The target is heat shock protein 15 from Pseudomonadota.

Target sequence: MNGEARQRVDVWLVRARFAKTRAAAARLITEGGVRLEHNGQPRRIEKPAVELAPGDILVLPLRGALRAIRIEALPARRGPAAEARQLYSELDAERLA

Starting nanobody, numbered sequentially along the chain: EVQLVESGGGVVQPGGSLRLSCAASGFIISKQLVYWYRQAAGIERELIARISSAGTIKYVDSVKGRFTISRDNSENTMYLQMNSLRAEDTGLYYCAKERYTVDFERKTIWGQGTLVTVSS

This is the structural model for those sequences.
């Protein structure tokens, strides 16, 4: 195995700097509205243990807006912000009314 | 509204070069993942290159080493420099981006395309 093939969404959110702690990441996921698209098949996720793979898309409701991101890498650590920005690619999403 | 407008297509001989442009309006091109696709007659559109908000670039193997994607943020424009063109590169070239709706449907926003013809 040449690196981790999957990673928990709560862990990934912390390492990619979308949340400061696993608990904050878990609350974001369990409070609803997070979507995962895997192999073109979207689904709502509510469990922090759901696993991500490169190429997956997460759609996250943050501060009254949707953020859609493509997972580019599964990191081993929470690094500096510049490193974190390399972990995903930003996509466009409609603004919430 | 979000729009993409391609330009720069034309007729070239094999081995020639062209530079395509994708002018963006309604969004900042450096803040989102944007793609180049192409479509030959009778087949589905093919992804050929992409550049992420972080500047990470990926190419499909068939164009790697011959095509170079770049962007000019002051002009809000993405480019595709195409070198060593081959007959199989003939087709309509599109820039594209993805947009998620409030109902979580993925919609692709396409430009109108610019025609590249490689013929001897």
């Amino acid at each position: 195995m040449n690196g981790e093939a999957r990673q928990r969404v709560d862990v990934w959110l912390v390492r990619a700097r979308f949340a400061k702690t696993r608990a904050a990441a878990a609350r974001l996921i369990t409070e609803g509205g997070v979507r995962l698209e895997h192999n073109g098949q979207p689904r709502r996720i509510e469990k922090p243990a759901v696993e991500l793979a490169p190429g997956d898309i997460l759609v996250l409701p943050l501060r009254g807006a949707l953020r859609a991101i493509r997972i580019e890498a599964l990191p081993a650590r929470r690094g500096p912000a510049a490193e974190a920005r390399q972990l995903y690619s930003e996509l466009d999403a409609e603004r919430l009314a | 509204e979000v729009q993409l407008v391609e330009s720069g297509g034309g007729v070239v001989q094999p081995g020639g070069s062209l530079r395509l442009s994708c002018a963006a309006s309604g969004f900042i091109i450096s803040k989102q993942l944007v793609y180049w696709y192409r479509q030959a007659a009778g087949i589905e559109r093919e992804l050929i290159a992409r550049i992420s908000s972080a500047g990470t670039i990926k190419y499909v193997d068939s164009v790697k080493g011959r095509f170079t994607i770049s962007r000019d943020n002051s002009e809000n424009t993405m480019y595709l420099q195409m070198n060593s063109l081959r007959a199989e590169d003939t087709g309509l070239y599109y820039c594209a981006k993805e947009r998620y709706t409030v109902d979580f449907e993925r919609k692709t926003i396409w430009g109108q395309g610019t025609l590249v013809t490689v013929s001897s």

All structures and mutation effects here come from a model's predictions, and none has been measured.

The first candidate combines S53D in CDR2 with F104W in CDR3. In the starting nanobody, S53 hydrogen-bonds to the backbone of target E90, while F104 rests against target R35, V59 and L66. The pair is predicted to strengthen binding and becomes the parent, the design on which further mutations are made. D53 keeps the hydrogen bond despite the nearby negative charge of target E90, and W104 lies against target R35 and V59. Neither mutation can be credited separately.

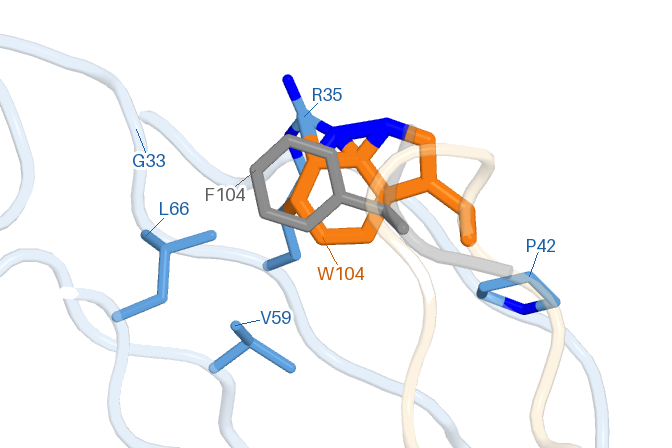
F104W near target G33, R35, V59 and L66, with the old side chain gray, the new one orange and target residues blue. Here and below, any dashes link polar atoms that lie close in one sampled model; the discussion ignores those that don't recur across predictions.

Next come L33V in CDR1 and R106K in CDR3. L33 touches target S89 and L91 and pairs its backbone with E90, and R106 forms a salt bridge with target E37 while touching I57. Predicted affinity falls sharply, so the parent stays. V33 retains the same partners, and K106 keeps the salt bridge but loses target I57. The shorter side chains may fit less well, though such modest contact changes hardly explain so large a drop.

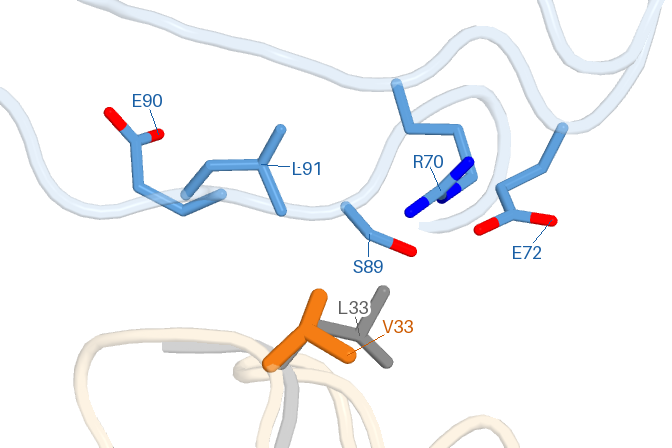
L33V beside target S89, E90 and L91.

R106W alone replaces the arginine that pairs with target E37 and sits near I57 and R70. This candidate is less likely to bind, by the model, and is set aside. The tryptophan touches target E37 and I57 but cannot form a salt bridge, and binder E98, Y100 and T101 each give up a contact. The cost may come from both the missing charge pair and a disturbed CDR3.

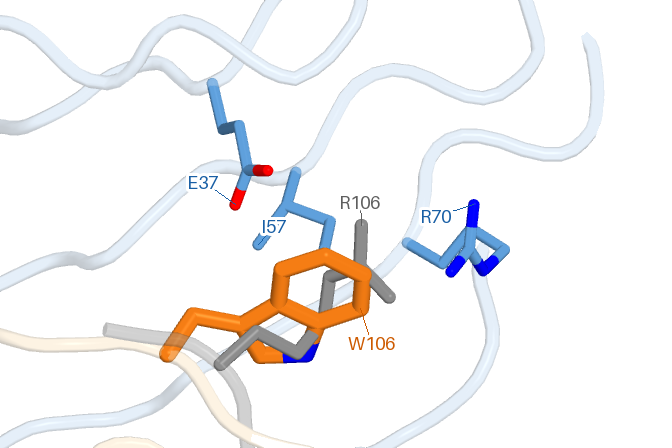
R106W with target E37, I57 and R70.

Two CDR1 mutations follow, Q32Y and Y35W. In the parent, Q32 lies against target D92 and Y35 only grazes target R70. Predicted affinity is about the same, and the pair is not kept. Y32 spreads across target E90, L91 and D92 and hydrogen-bonds to D92, whereas W35 just brushes target R70 and L91. Both mutations could be neutral, or their effects could cancel.

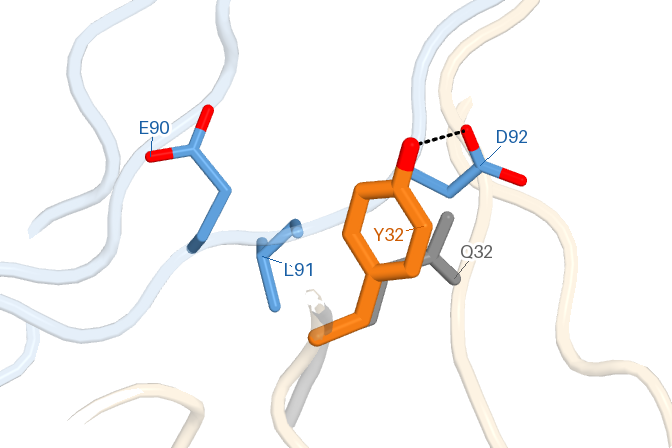
Q32Y, made together with Y35W, beside target E90, L91 and D92.

Q32Y is then made by itself, replacing the glutamine that touches target D92 while leaving binder Y35 in place. Predicted affinity increases, making this the new parent. The tyrosine again covers target E90, L91 and D92 and hydrogen-bonds to D92. Its broad ring probably suits this strand better than a slim glutamine does. The comparison also suggests that Y35W offset the benefit in the previous candidate.

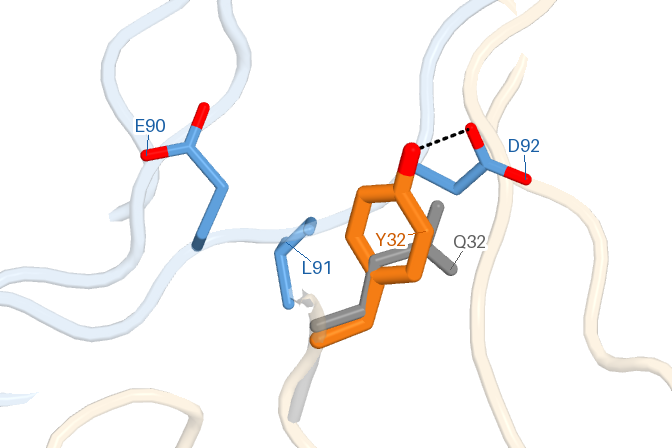
Q32Y alone, with target E90, L91 and D92.

In CDR3, R99H changes an arginine that forms a salt bridge with target D92 and also touches E94. The model finds binding about equally likely, and R99 stays. Histidine hydrogen-bonds to target D92 and lies along D92, A93 and E94, so another polar link to that aspartate can apparently stand in for the salt bridge.

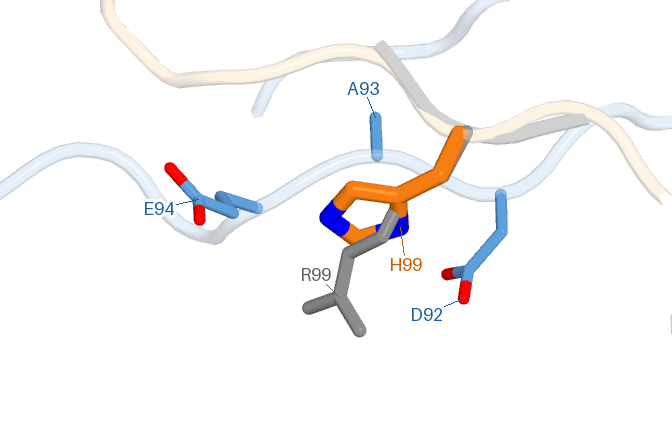
R99H alongside target D92, A93 and E94.

V102W and R106W put two tryptophans into CDR3. V102 touches target E94 and makes a backbone hydrogen bond to it, while R106 supplies the salt bridge to target E37. The combination is predicted to weaken binding greatly and is dropped. W102 trades target E94 for L96, and W106 hydrogen-bonds to target E37 while reaching I57, A68 and L91. Binder Y100 loses its contacts with target E37 and I57, which suggests that the added bulk displaces a well-placed neighbor.

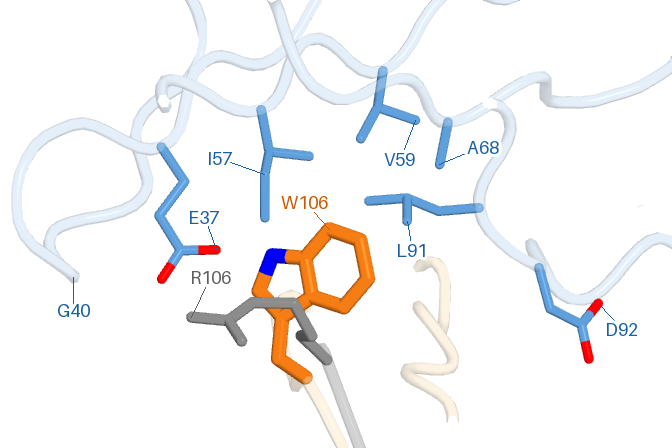
R106W among target E37, I57, V59, A68 and L91.

V34T alters a CDR1 residue that has no consistent contact with the target. Predicted affinity is essentially unchanged, and the parent keeps valine. Threonine makes no lasting contact either, and its similar size and branching probably let it fill the same space.

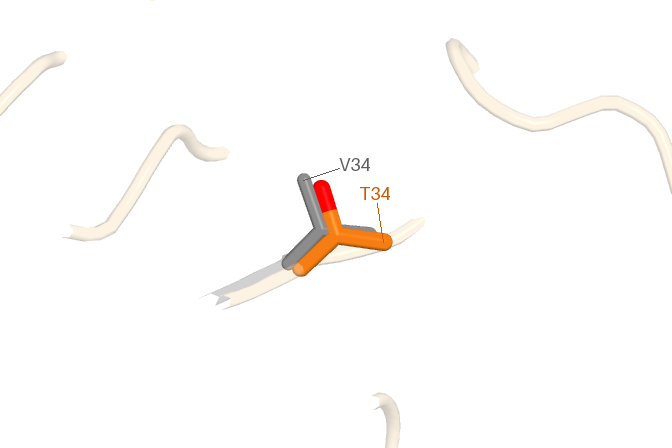
V34T, with no target residue close enough to be drawn.

V102Q places a longer, polar side chain where valine meets target E94. This is predicted neither to strengthen nor to weaken binding appreciably, so it is not carried forward. Glutamine preserves the backbone hydrogen bond to target E94 and adds a bond to the backbone of R95. That extra bond may only repay the cost of ordering a flexible side chain and stripping away its water.

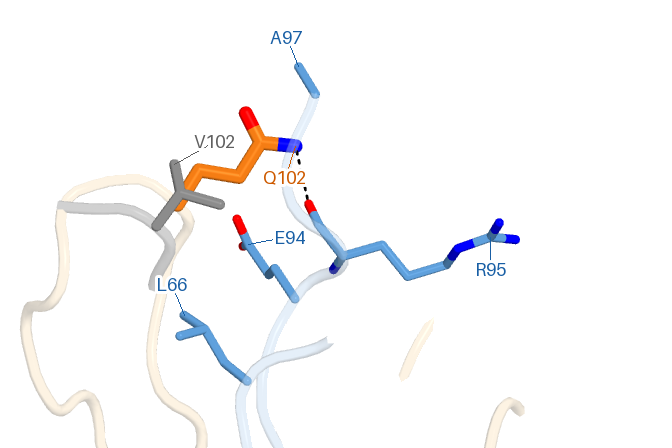
V102Q near target L66, E94, R95 and A97.

W104R swaps out the CDR3 tryptophan lying over target G33, R35, V59 and L66. Predicted affinity is higher, and this candidate takes over as parent. Arginine touches the same residues and adds a hydrogen bond to the backbone of target G33. Its long aliphatic stem plausibly covers the hydrophobic patch while its tip supplies the polar bond. Binder R106 no longer touches target I57, so that contact seems dispensable.

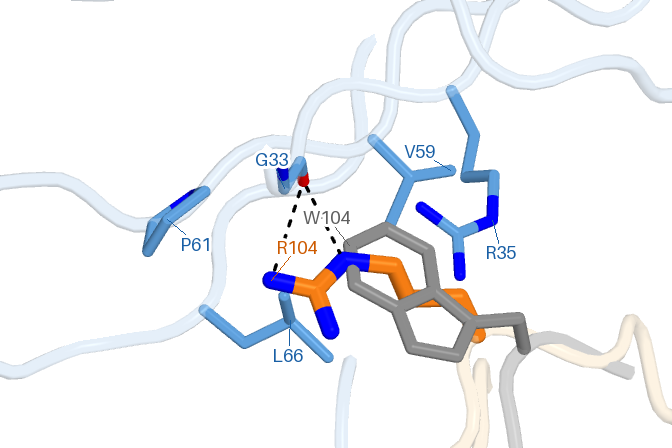
W104R with target G33, R35, V59, P61 and L66.

R50V in CDR2 is paired with R106H in CDR3. R50 forms a salt bridge with target E72 and a hydrogen bond with S89, and R106 pairs with target E37. Both also sit near the positive charge of target R70. By the model, this candidate is far less likely to bind, and both arginines stay. V50 loses steady contact, while H106 hydrogen-bonds to target E37 without a salt bridge. The charge pairs probably outweigh any repulsion from target R70, though the loss cannot be divided between the mutations.

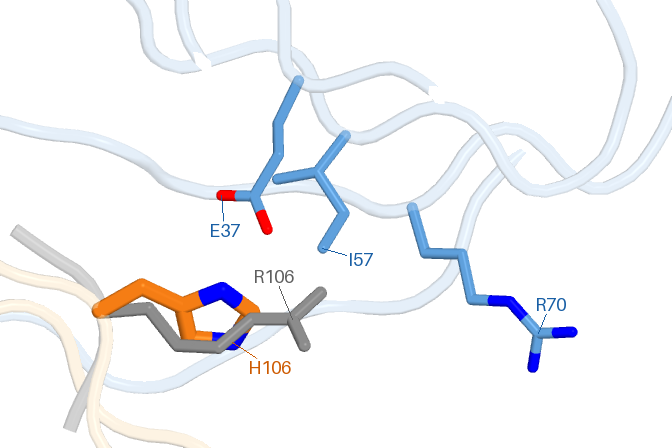
R106H near target E37, I57 and R70.

Y32V and R99K both change neighbors of target D92. Y32 covers the target strand from E90 to D92, and R99 makes a salt bridge with target D92 while touching A93 and E94. Predicted affinity decreases steeply, leaving the parent in place. V32 reaches only target D92, without a hydrogen bond, and K99 moves its salt bridge to target E94. Reduced coverage of the strand, a looser hold on D92, or both could be responsible.

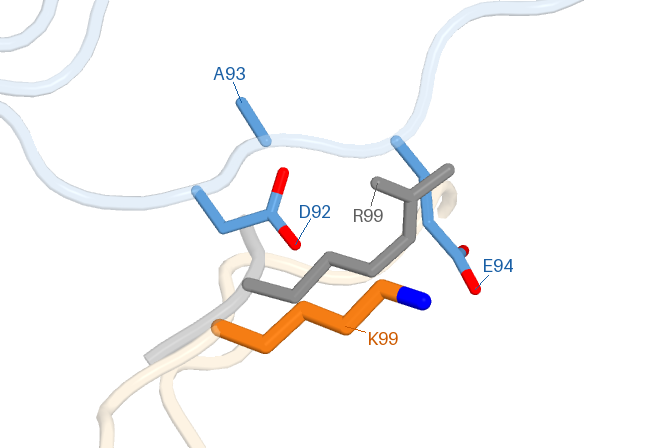
R99K beside target D92, A93 and E94.

T101N replaces a CDR3 threonine that rests against target E94. The mutation is predicted to weaken binding and is discarded. Asparagine makes only glancing contact with that glutamate. Elsewhere, binder R99 gains a salt bridge to target E94, and binder R104 loses touch with target V59. The branched threonine may help hold the loop in shape as well as making its own contact.

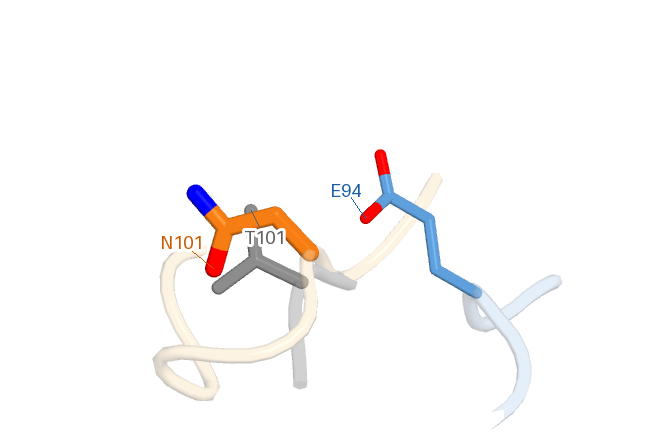
T101N next to target E94.

Y32F removes the hydroxyl from the tyrosine that spans target E90, L91 and D92 and hydrogen-bonds to D92. Predicted affinity holds roughly steady, and tyrosine is retained. Phenylalanine covers the same residues without the hydrogen bond, which points to the ring as the main source of the earlier Q32Y gain.

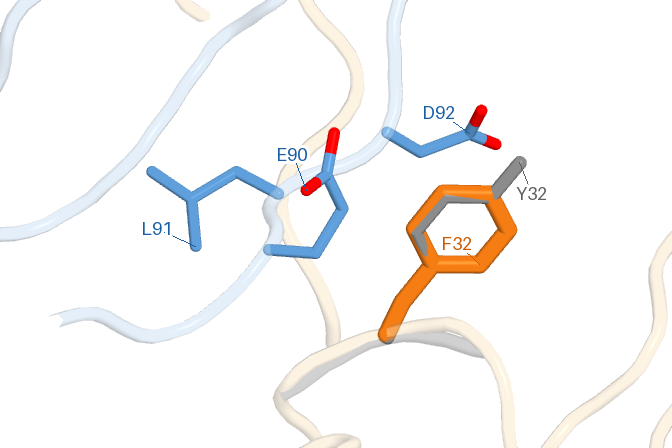
Y32F against target E90, L91 and D92.

In CDR2, A54D adds a negative charge where alanine only skims target R85. The candidate is about as likely to bind as the parent, by the model, and is not adopted. Aspartate stays at the fringe of target R85 and Q86 and forms no salt bridge. The position is probably too peripheral for the opposite charges to pair usefully.

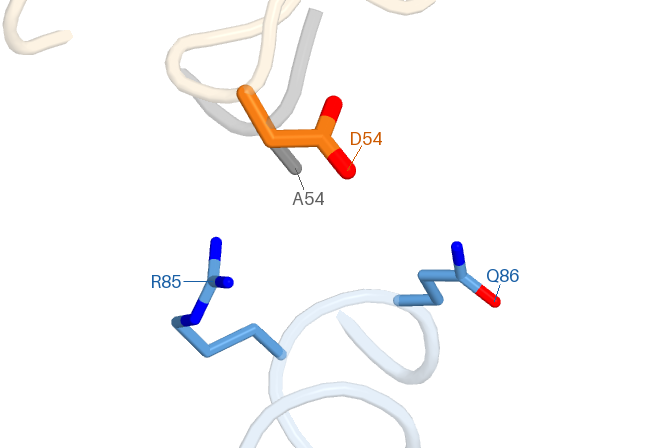
A54D near target R85 and Q86.

K97R and R99V change the two CDR3 residues that form salt bridges with target D92, with R99 also touching target A93 and E94. Predicted affinity is much lower, so neither is kept. R97 maintains its salt bridge, but V99 has none and no longer reaches target E94. Binder R104 also loses its hydrogen bond to target G33 and its contact with V59. The contacts make R99V the likelier cause, although K97R is not tested alone.

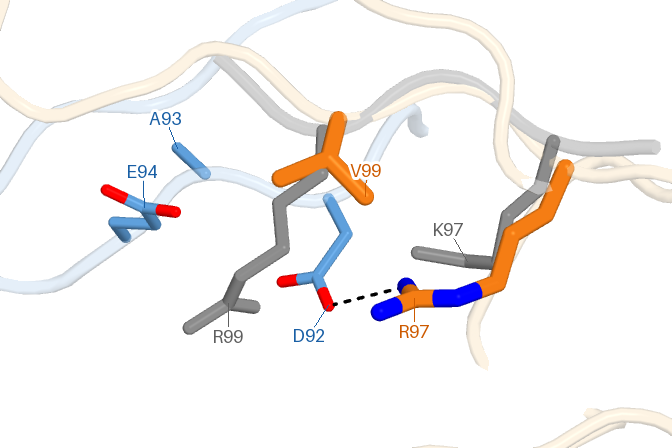
R99V and K97R with target D92, A93 and E94.

R104G removes the side chain that lies over target G33, R35, V59 and L66 and hydrogen-bonds to the G33 backbone. Predicted affinity decreases, and arginine remains. Glycine retains only faint contact with target R35. Leaving the patch uncovered is the likely cost, perhaps compounded by a more flexible loop.

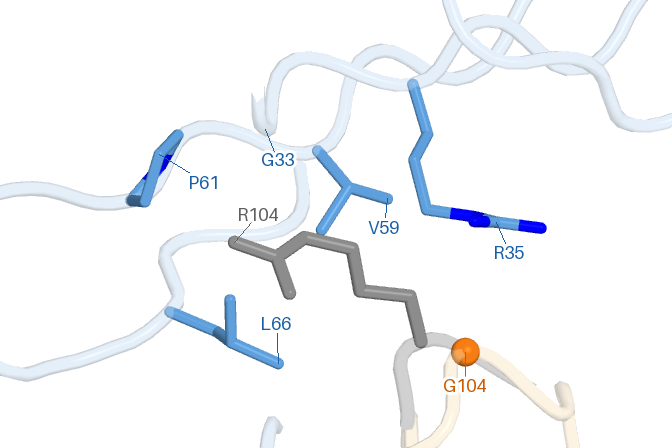
R104G with target G33, R35, V59, P61 and L66.

The best design overall is the parent established by W104R. It differs from the start by Q32Y, S53D and F104R, its predicted affinity is much higher, and its interface is modelled with confidence.

Final sequence: EVQLVESGGGVVQPGGSLRLSCAASGFIISKYLVYWYRQAAGIERELIARISDAGTIKYVDSVKGRFTISRDNSENTMYLQMNSLRAEDTGLYYCAKERYTVDRERKTIWGQGTLVTVSS

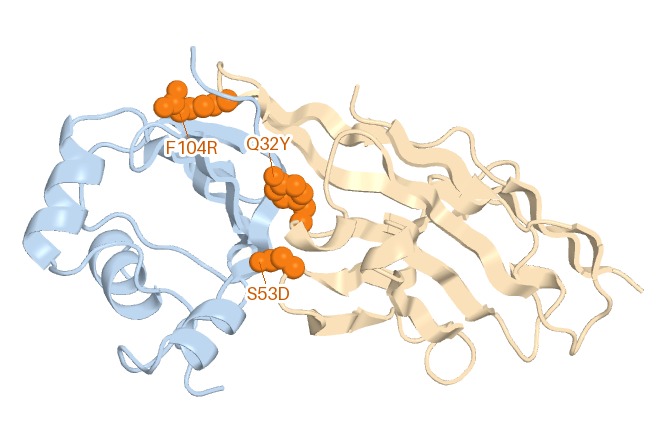
The whole final complex, with the target pale blue, the binder pale orange and the side chains that differ from the start as orange spheres.

The predictions favor a binder that follows the target from S89 to E94, with backbone hydrogen bonds from binder L33, Y100 and V102. Binder Y100, which is never varied, also covers target I57, V59 and A68 and hydrogen-bonds to E37. Binder position 32 does best with an aromatic ring, either tyrosine or phenylalanine, and position 101 prefers threonine to asparagine. Position 104 favors a long side chain over target V59 and L66, especially arginine, which also bonds to the G33 backbone.

Around this core, the favored designs meet the target's acidic residues with positive charges: binder K97 and R99 at target D92, binder R50 and K58 at target E72, and binder R106 at target E37. Histidine is tolerated at 99. Every candidate that replaces R106 has lower predicted affinity, although only tryptophan is tested alone.

The predictions argue against crowding CDR3 with tryptophans at 102 and 106, removing the side chain at 104, or loosening several contacts with target D92 at once. Extra polar groups at binder positions 34, 54 and 102 bring no clear predicted gain.